# Fitting a helical minibinder to FlbT

A methionine, with its long and pliable side chain, sits at the heart of this site on FlbT, a flagellum biosynthesis protein from Alphaproteobacteria. Around it lie a proline, an arginine and a loop bearing leucine and tryptophan. All structures and binding effects described here were computed, and none was measured.

Target sequence: MPLRIKLPSKERIIINGAVLENAGEATTIILHNHADILRRKEVMSEADAQSPARRVYYALQCAYMFEDERVRYRQMALELLNQYESAAPSGKSITEKIRAEIEKDRLYNALRNTHDLIEHEVERMRSLGLWPEEAASGSDDDQDEDESELS

Starting binder, 70 residues: MSQEELIEQAKILIEKYEQAKDQGISEETLKQMLKEIIFILKNLNWSFLSEPFKENLFKAFYELMKQVFR

Predicted structure:
């Protein structure tokens, strides 16, 4: 099935590791074949990557996006996986799956599977009472945009 | 909390952990230290931190995880 993607003006998308930017007006592109796609909201900033599992995601994201740095970031991701596995052995089945994908040079699949590692980290922290619920607390940064007081 | 206060809190936490780790730390104290480091990391401006400081902070994080997560 073709995939239709709306792409606003100036929005970037990563398709099969290539970074594309819509330099013109908002448009729709059609992908007639399978492609590995990262939308803007799936790209993690370095500031948001500051947990053991998120560091793995960030390294794999960089390996996927930046060909000139791929060997370095791929190796970094493997080291971070080992550190996570040592610190959290209950996540071993997840780290093994990610490692296998990296070793098969399937960086996109490895990146996608790292969502399970992040969820494992969050669940372990939450089960120990160490992590506020992120979905419920995600609205704390939108508190002061309402100024409607007509009276 | 200011960035300078968060950095100082992190340094104190790392020092307390390093001084106590070989003597055994209670599970409740380990959980409290891990809770503190999560709070600090959520509020630090990462781009302003030195690489040695980042490395020390994450070293402590992994070691605390290992003891708390088993």
């Amino acid at each position: 099935m073709p995939l239709r993607i709306k792409l606003p003006s100036k929005e970037r998308i990563i398709i099969n590791g290539a970074v594309l930017e819509n330099a013109g007006e908002a448009t729709t592109i059609i992908l007639h074949n399978h492609a590995d796609i990262l939308r803007r909201k799936e790209v993690m900033s370095e500031a948001d990557a500051q947990s053991p599992a998120r560091r793995v995601y960030y390294a794999l994201q960089c390996a996927y996006m930046f060909e000139d740095e791929r060997v370095r970031y791929r190796q970094m991701a493997l080291e971070l996986l080992n550190q996570y596995e040592s610190a959290a052995p209950s996540g071993k089945s997840i780290t093994e799956k990610i490692r296998a994908e990296i070793e098969k040079d399937r960086l996109y699949n490895a990146l996608r599977n790292t969502h399970d590692l992040i969820e494992h980290e969050v669940e372990r922290m939450r089960s120990l009472g160490l992590w506020p619920e992120e979905a419920a607390s995600g609205s704390d940064d939108d508190q002061d945009e309402d100024e409607s007081e007509l009276s | 909390m200011s960035q300078e206060e968060l950095i100082e809190q992190a340094k104190i936490l790392i020092e307390k952990y390093e001084q106590a780790k070989d003597q055994g730390i209670s599970e409740e104290t380990l959980k409290q230290m891990l809770k503190e480091i999560i709070f600090i990391l959520k509020n630090l401006n990462w781009s302003f931190l030195s690489e040695p400081f980042k490395e020390n902070l994450f070293k402590a994080f992994y070691e605390l995880m290992k003891q708390v997560f088993r």

The binder faced the site with helices 2 and 3 and the loop between them. A script made each set of edits to the current lead, initially this starting binder. Edited residues always belong to the binder, and the residues they touch belong to the target.

## The rim and the Gln50–Pro52 stretch

Design 1, K42M+K66L, replaced lysines that grazed Trp131 and Pro132 (Lys42) and rested on Ala87 (Lys66). The predicted effect was strongly negative. No reliable pose emerged, and such light contacts hardly explain why.

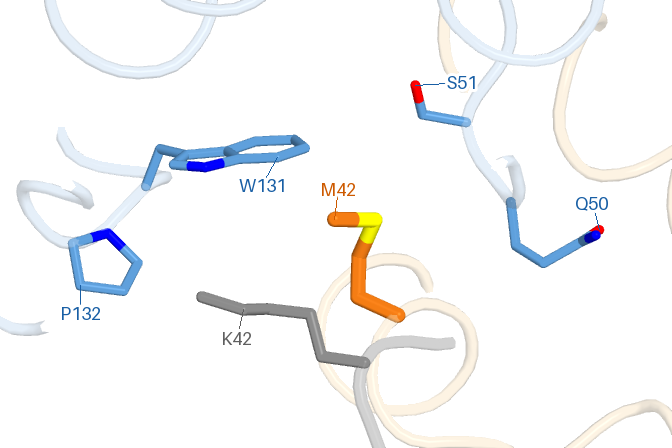
K42M laid onto the earlier pose near target Trp131 and Pro132, with the old side chain gray, the new one orange and target residues blue. The close-ups each come from a single predicted structure, whose polar contacts are dashed; only those that persist from model to model count as bonds in the text.

In L41S+W46N+F61N+V68T, Leu41 and Trp46 had packed on Gln50, with Trp46 also hydrogen-bonding to it and touching Glu46. Phe61 had covered Pro52 and Met125, and Val68 had brushed Leu128. The predicted effect was sharply negative, with no dependable pose. Making all these positions polar probably removed too much hydrophobic surface.

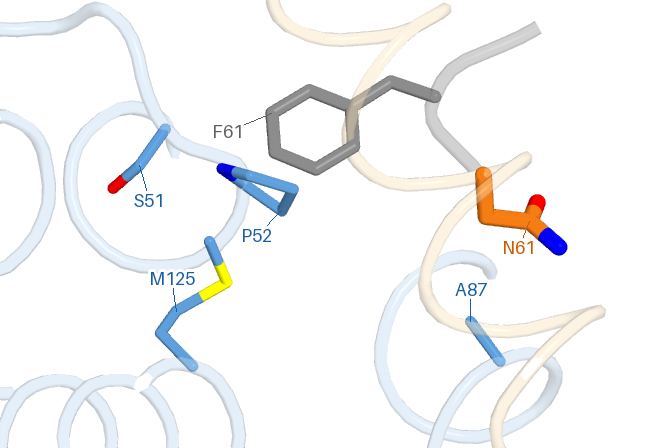
F61N beside target Ser51, Pro52 and Met125.

Next came W46T+Y62T+K66R+F69L. Besides Trp46 and Lys66, it changed Tyr62, which packed on Pro52 and hydrogen-bonded to Arg55 and Gln83, and Phe69, which lay against Ala88, Arg124, Met125 and Leu128. A large negative effect was predicted. Arg66 gained a hydrogen bond to Ser86, but Thr46 lost steady contact, Thr62 kept only Pro52, and Leu69 only Arg124 and Leu128. The lost packing likely outweighed the gains.

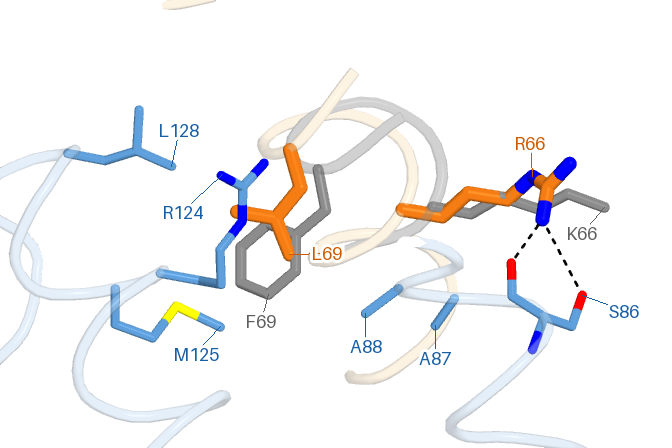
F69L and K66R near target Ser86, Arg124 and Leu128.

L41F+F61Q altered the leucine on Gln50 and the ring over Pro52 and Met125. Its predicted effect was heavily negative. Phe41 stayed on Gln50, while Gln61 hydrogen-bonded to that residue's backbone but left Met125, perhaps a poor exchange for nonpolar cover. The binder's Trp46 and Tyr62 also lost hydrogen bonds.

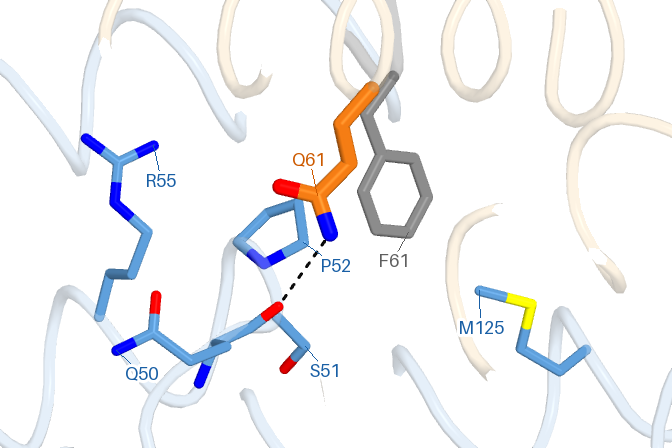
F61Q among target Gln50, Pro52 and Met125.

## Helix 3, from target Arg55 to Leu128

S47K+Y62L paired a loop serine lacking steady contacts with the tyrosine that bonded to Arg55 and Gln83. The predicted effect was positive, and this became the current lead. Lys47 stayed clear of the target, and Leu62 packed on Pro52 and Gln83. The binder's Glu55 now formed a salt bridge with the target's Arg55, and the binder's Phe61 reached Ser51. Leucine may have preserved the useful packing while the salt bridge replaced the hydroxyl's bonds, though neither edit was tested alone.

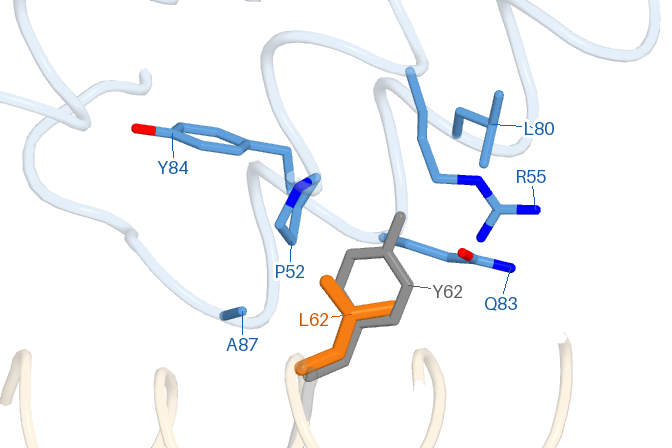
Y62L with target Pro52, Arg55 and Gln83.

V68T+F69I changed the valine skimming Leu128 and Leu130 and the ring beside Met125. The predicted effect proved strongly negative. Thr68 only grazed Leu128, and Ile69 lost Ala88, Met125 and a backbone hydrogen bond to Arg124. A short, branched side chain probably could not span the same space.

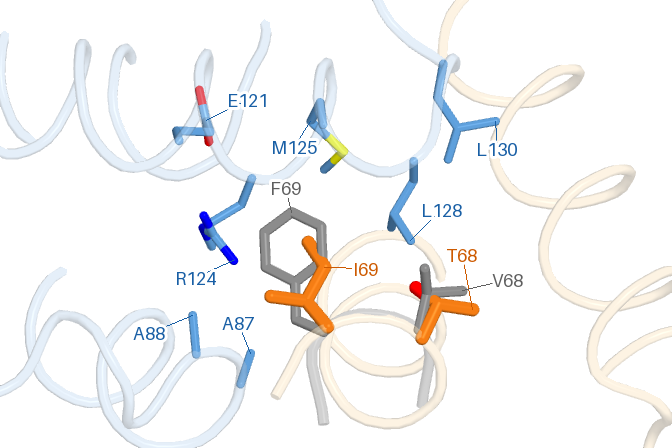
F69I and V68T near target Arg124, Met125 and Leu128.

F61Y+K66P added a hydroxyl to the ring on Ser51, Pro52 and Met125, and replaced the lysine on Ala87. The predicted effect was severely negative, and the pose uncertain. Proline lacks the backbone NH that a helix needs, making it the likelier cause.

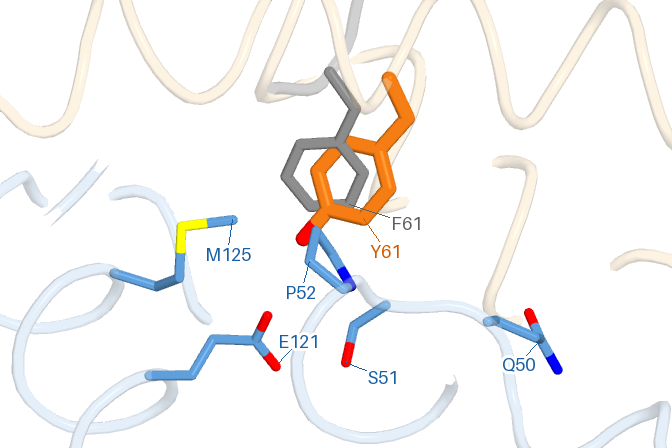
F61Y near target Ser51, Pro52 and Met125.

F58L+F61M+L62V+K66R revisited Phe61, Leu62 and Lys66 and added Phe58, which lay across Gln50, Ser51, Pro52 and Arg55. This had a large negative predicted effect. Leu58 lost Gln50 and Pro52, Met61 lost Met125, and the salt bridge to Arg55 disappeared. Val62 kept its partners and Arg66 bonded to Ser86, but the face seemingly fitted less closely without its rings.

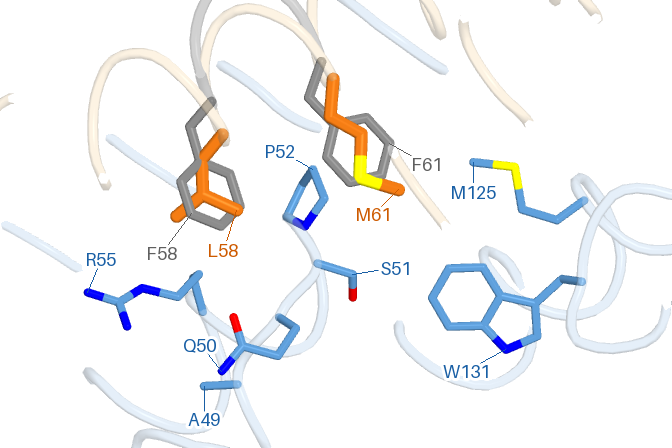
F58L and F61M against target Gln50, Pro52 and Arg55.

## Around target Leu130 and Pro52

In K31F+L34F+K66R+V68Y, Lys31 and Leu34 of helix 2 had leaned on Leu130, and Leu34 also on Met125. Val68 had skimmed the same edge, away from Lys66 on Ala87. The prediction was for a strongly negative effect, without a trustworthy pose. The added rings may have crowded the Leu130 edge.

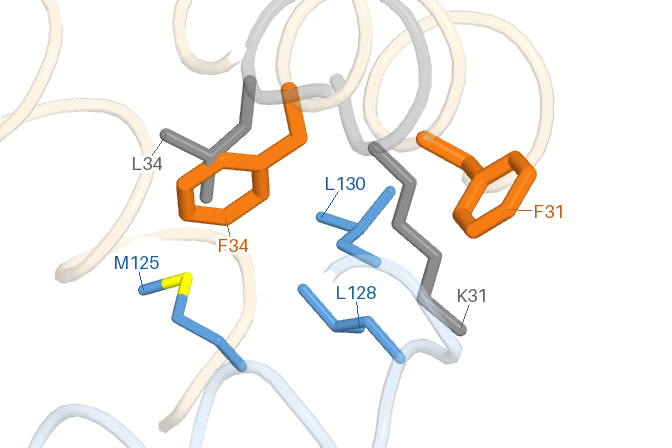
L34F and K31F beside target Met125, Leu128 and Leu130.

F58R+L62A replaced neighbours that shared Pro52 and touched Arg55 and Gln83, respectively. The predicted effect was steeply negative. No convincing complex formed, plausibly because arginine put a positive charge beside the target's Arg55 while alanine left a gap.

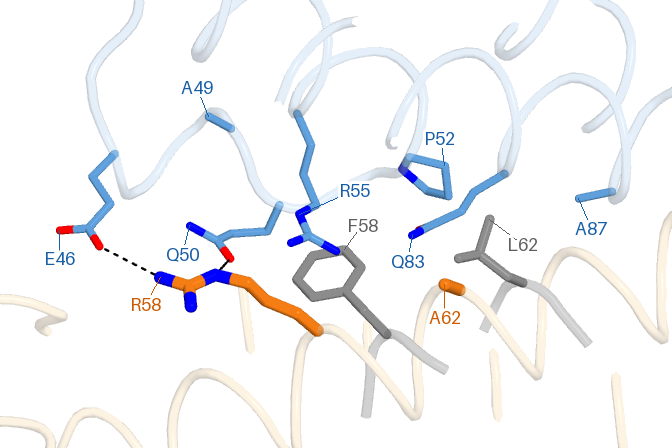
F58R and L62A near target Pro52, Arg55 and Gln83.

F61M+M65Q altered Phe61 along with Met65, which nestled among Pro52, Tyr84, Ala87 and Met125. Here the predicted effect was strongly negative and the pose unresolved. Glutamine has roughly methionine's length, but its amide is probably costly to bury in so nonpolar a hollow.

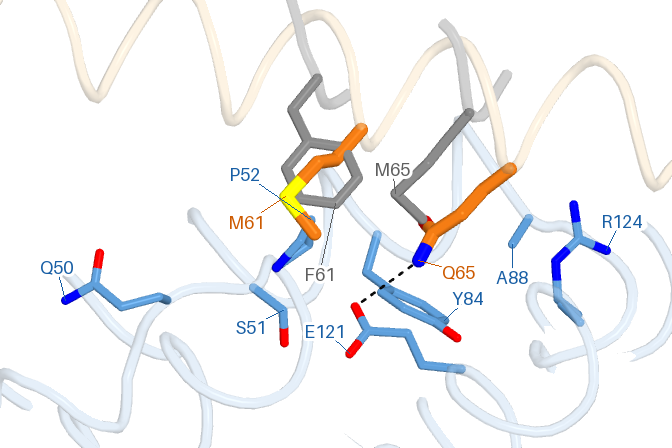
M65Q and F61M near target Pro52 and Tyr84.

## Either side of target Met125

I38K+R70V swapped the helix 2 isoleucine on Met125 and the terminal arginine that brushed Arg124. A heavily negative effect was predicted, with no settled pose. A charged lysine against methionine is the more obvious suspect.

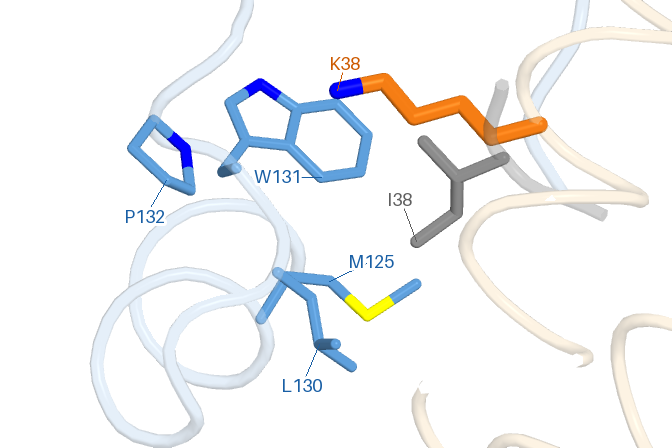
I38K beside target Met125, Leu130 and Trp131.

I38L+F69L put leucine in place of two residues that packed on Met125. Though chemically mild, the pair had a large negative predicted effect. Leu38 kept Met125 and added Pro132, but Leu69 held only Ala88 and Arg124, and the binder's Phe61 also slipped off Met125. Being hydrophobic was apparently not enough without the ring's breadth.

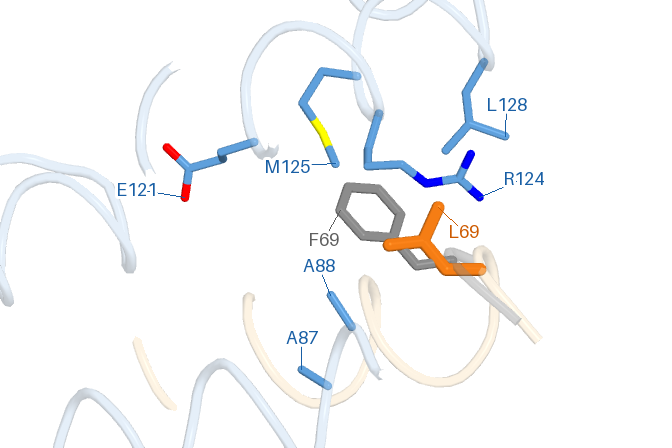
F69L among target Ala88, Arg124 and Met125.

## The length of helix 3 and its neighbours

F58Q+V68L changed the ring spanning Gln50 to Arg55 and the valine near Leu128. The predicted effect was negative. Gln58 hydrogen-bonded to Gln50's side chain and backbone and stayed on Arg55, while Leu68 packed on Leu128. These gains presumably fell short of replacing the ring's contact with Ser51 and Pro52.

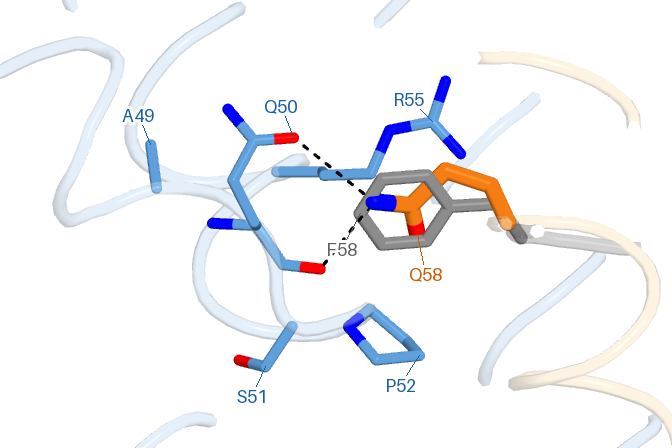
F58Q with target Gln50, Pro52 and Arg55.

K31N+E55K+F58L+F69M involved Lys31 on Leu130, Glu55 in its salt bridge, and the rings on Pro52 (Phe58) and Met125 (Phe69). The predicted effect was deeply negative, with no credible pose. Reversing a charge next to the target's Arg55 may have compounded the loss of both rings.

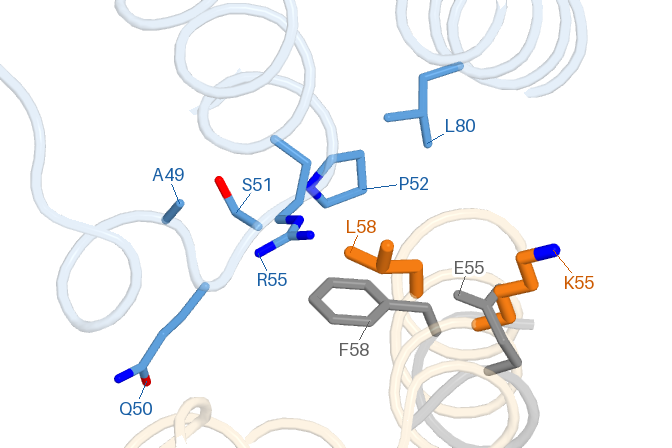
F58L and E55K near target Pro52 and Arg55.

K54Q+E55D+M65L+R70A shortened Glu55, opposite Arg55, and replaced Met65 in its hollow. It also removed Lys54 and Arg70, which lightly touched Glu46 and Arg124, respectively. The predicted effect was again strongly negative. Without a reliable pose, the cause remained unclear.

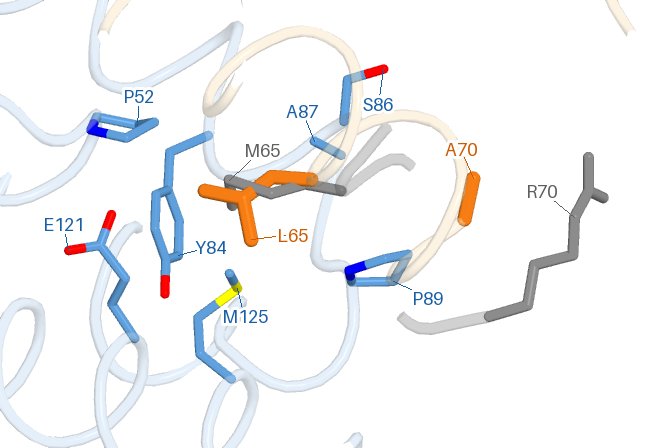
M65L and R70A near target Pro52, Tyr84 and Ala87.

L34Y+L41I+F58V+F69L changed Leu34 on Met125 and Leu130, Leu41 on Gln50, and the rings of Phe58 and Phe69. Its predicted effect was negative. The binder moved to another surface, with Tyr34 on Ile14 and Val19, Ile41 and Val58 on the target's Phe66, and Leu69 near Arg12 and Arg40. The move suggested a weakened fit to the original site.

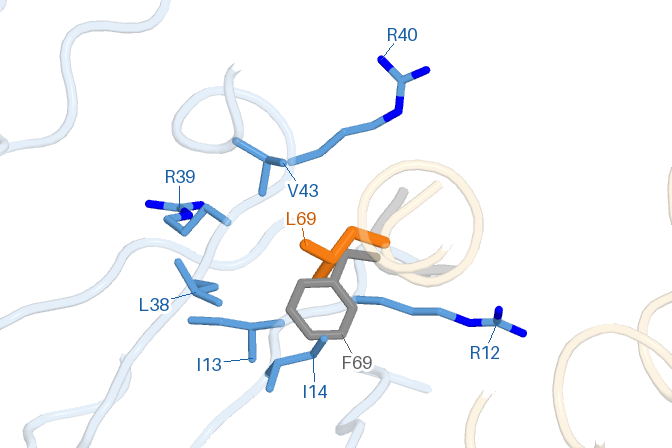
F69L near target Arg12, Ile14 and Arg40, with the old binder laid onto the new pose.

F58H+M65L exchanged the ring on Pro52 and Arg55 and the methionine in the hollow. The predicted effect came out negative. His58 hydrogen-bonded to Gln50 and Arg55 but left Pro52. Leu65 gained Glu121 and lost Ala87 and Met125, while the binder's Phe69 lost Met125, Leu128 and its backbone bond. Branched leucine may have seated this end of the helix differently.

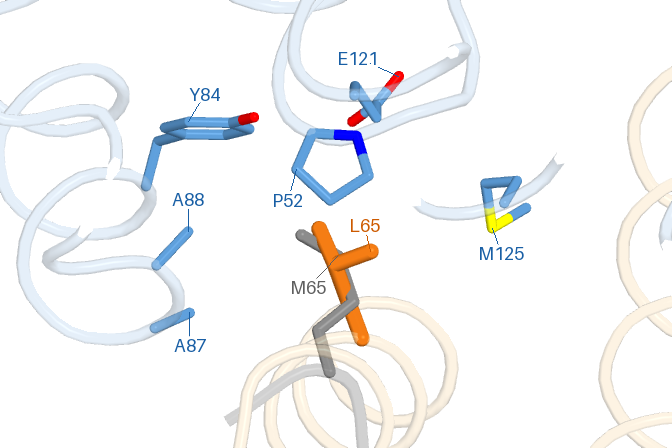
M65L among target Pro52, Tyr84 and Glu121.

K31R+F39Y+W46N+F61Y changed Lys31 on Leu130, Phe39 with no steady partner, Trp46 on Gln50, and Phe61 on Ser51, Pro52 and Met125. A positive effect was predicted, making this the current lead. Arg31 and Tyr61 kept their predecessors' contacts, Tyr39 stayed off the target, and Asn46 hydrogen-bonded to Gln50. That bond may have helped, but no edit was isolated. W46N and F61Y had both appeared in designs that fared poorly, so their companion edits probably mattered.

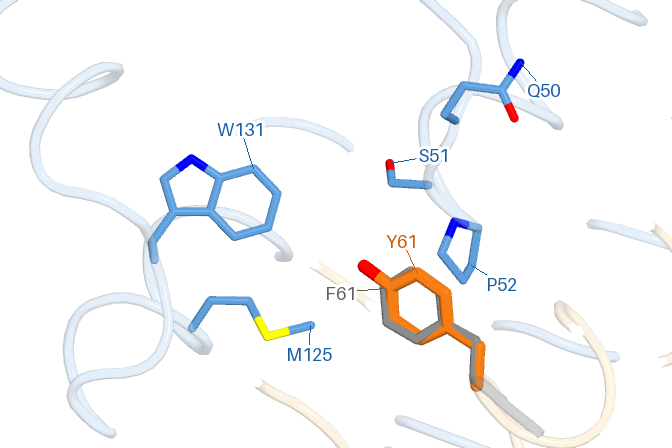
F61Y against target Ser51, Pro52 and Met125.

## What FlbT asks of a binder

That last design was the best overall, carrying K31R+F39Y+W46N+S47K+F61Y+Y62L. Its predicted binding was far better than the starting binder's, and its interface was modelled with confidence.

Final binder: MSQEELIEQAKILIEKYEQAKDQGISEETLRQMLKEIIYILKNLNNKFLSEPFKENLFKAYLELMKQVFR

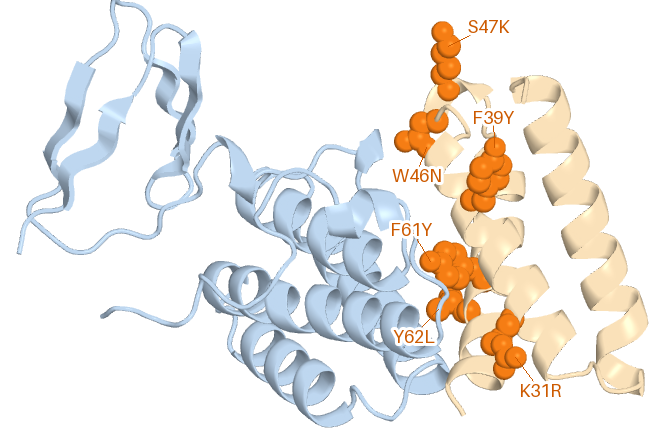
The final complex, with the target pale blue, the binder pale orange and side chains that differ from the start as orange spheres.

The predictions favor a broad hydrophobic face on helix 3. On the binder, that means phenylalanine at 58 over Pro52 and Arg55, an aromatic ring at 61 reaching Met125, leucine at 62 by Gln83, methionine at 65 by Tyr84, and phenylalanine at 69 between Ala88 and Leu128. Helix 2 adds the aliphatic Leu34 and Ile38 against the target's Met125 and Leu130.

Polar groups suited the rim. The binder's Asn46 bonded to Gln50, and its Lys42, Lys54 and Glu55 formed salt bridges with the target's Glu134, Glu46 and Arg55, respectively. The binder's Glu51 remained close to the like-charged target Glu46.

Since edits always came in groups, the cautions are inferences. The predictions argue against shrinking the rings at binder positions 58, 61 and 69, trading central packing for hydrogen bonds, and putting charge against Met125. They also disfavor positive residues facing Arg55, piling rings around Leu130, and proline within helix 3.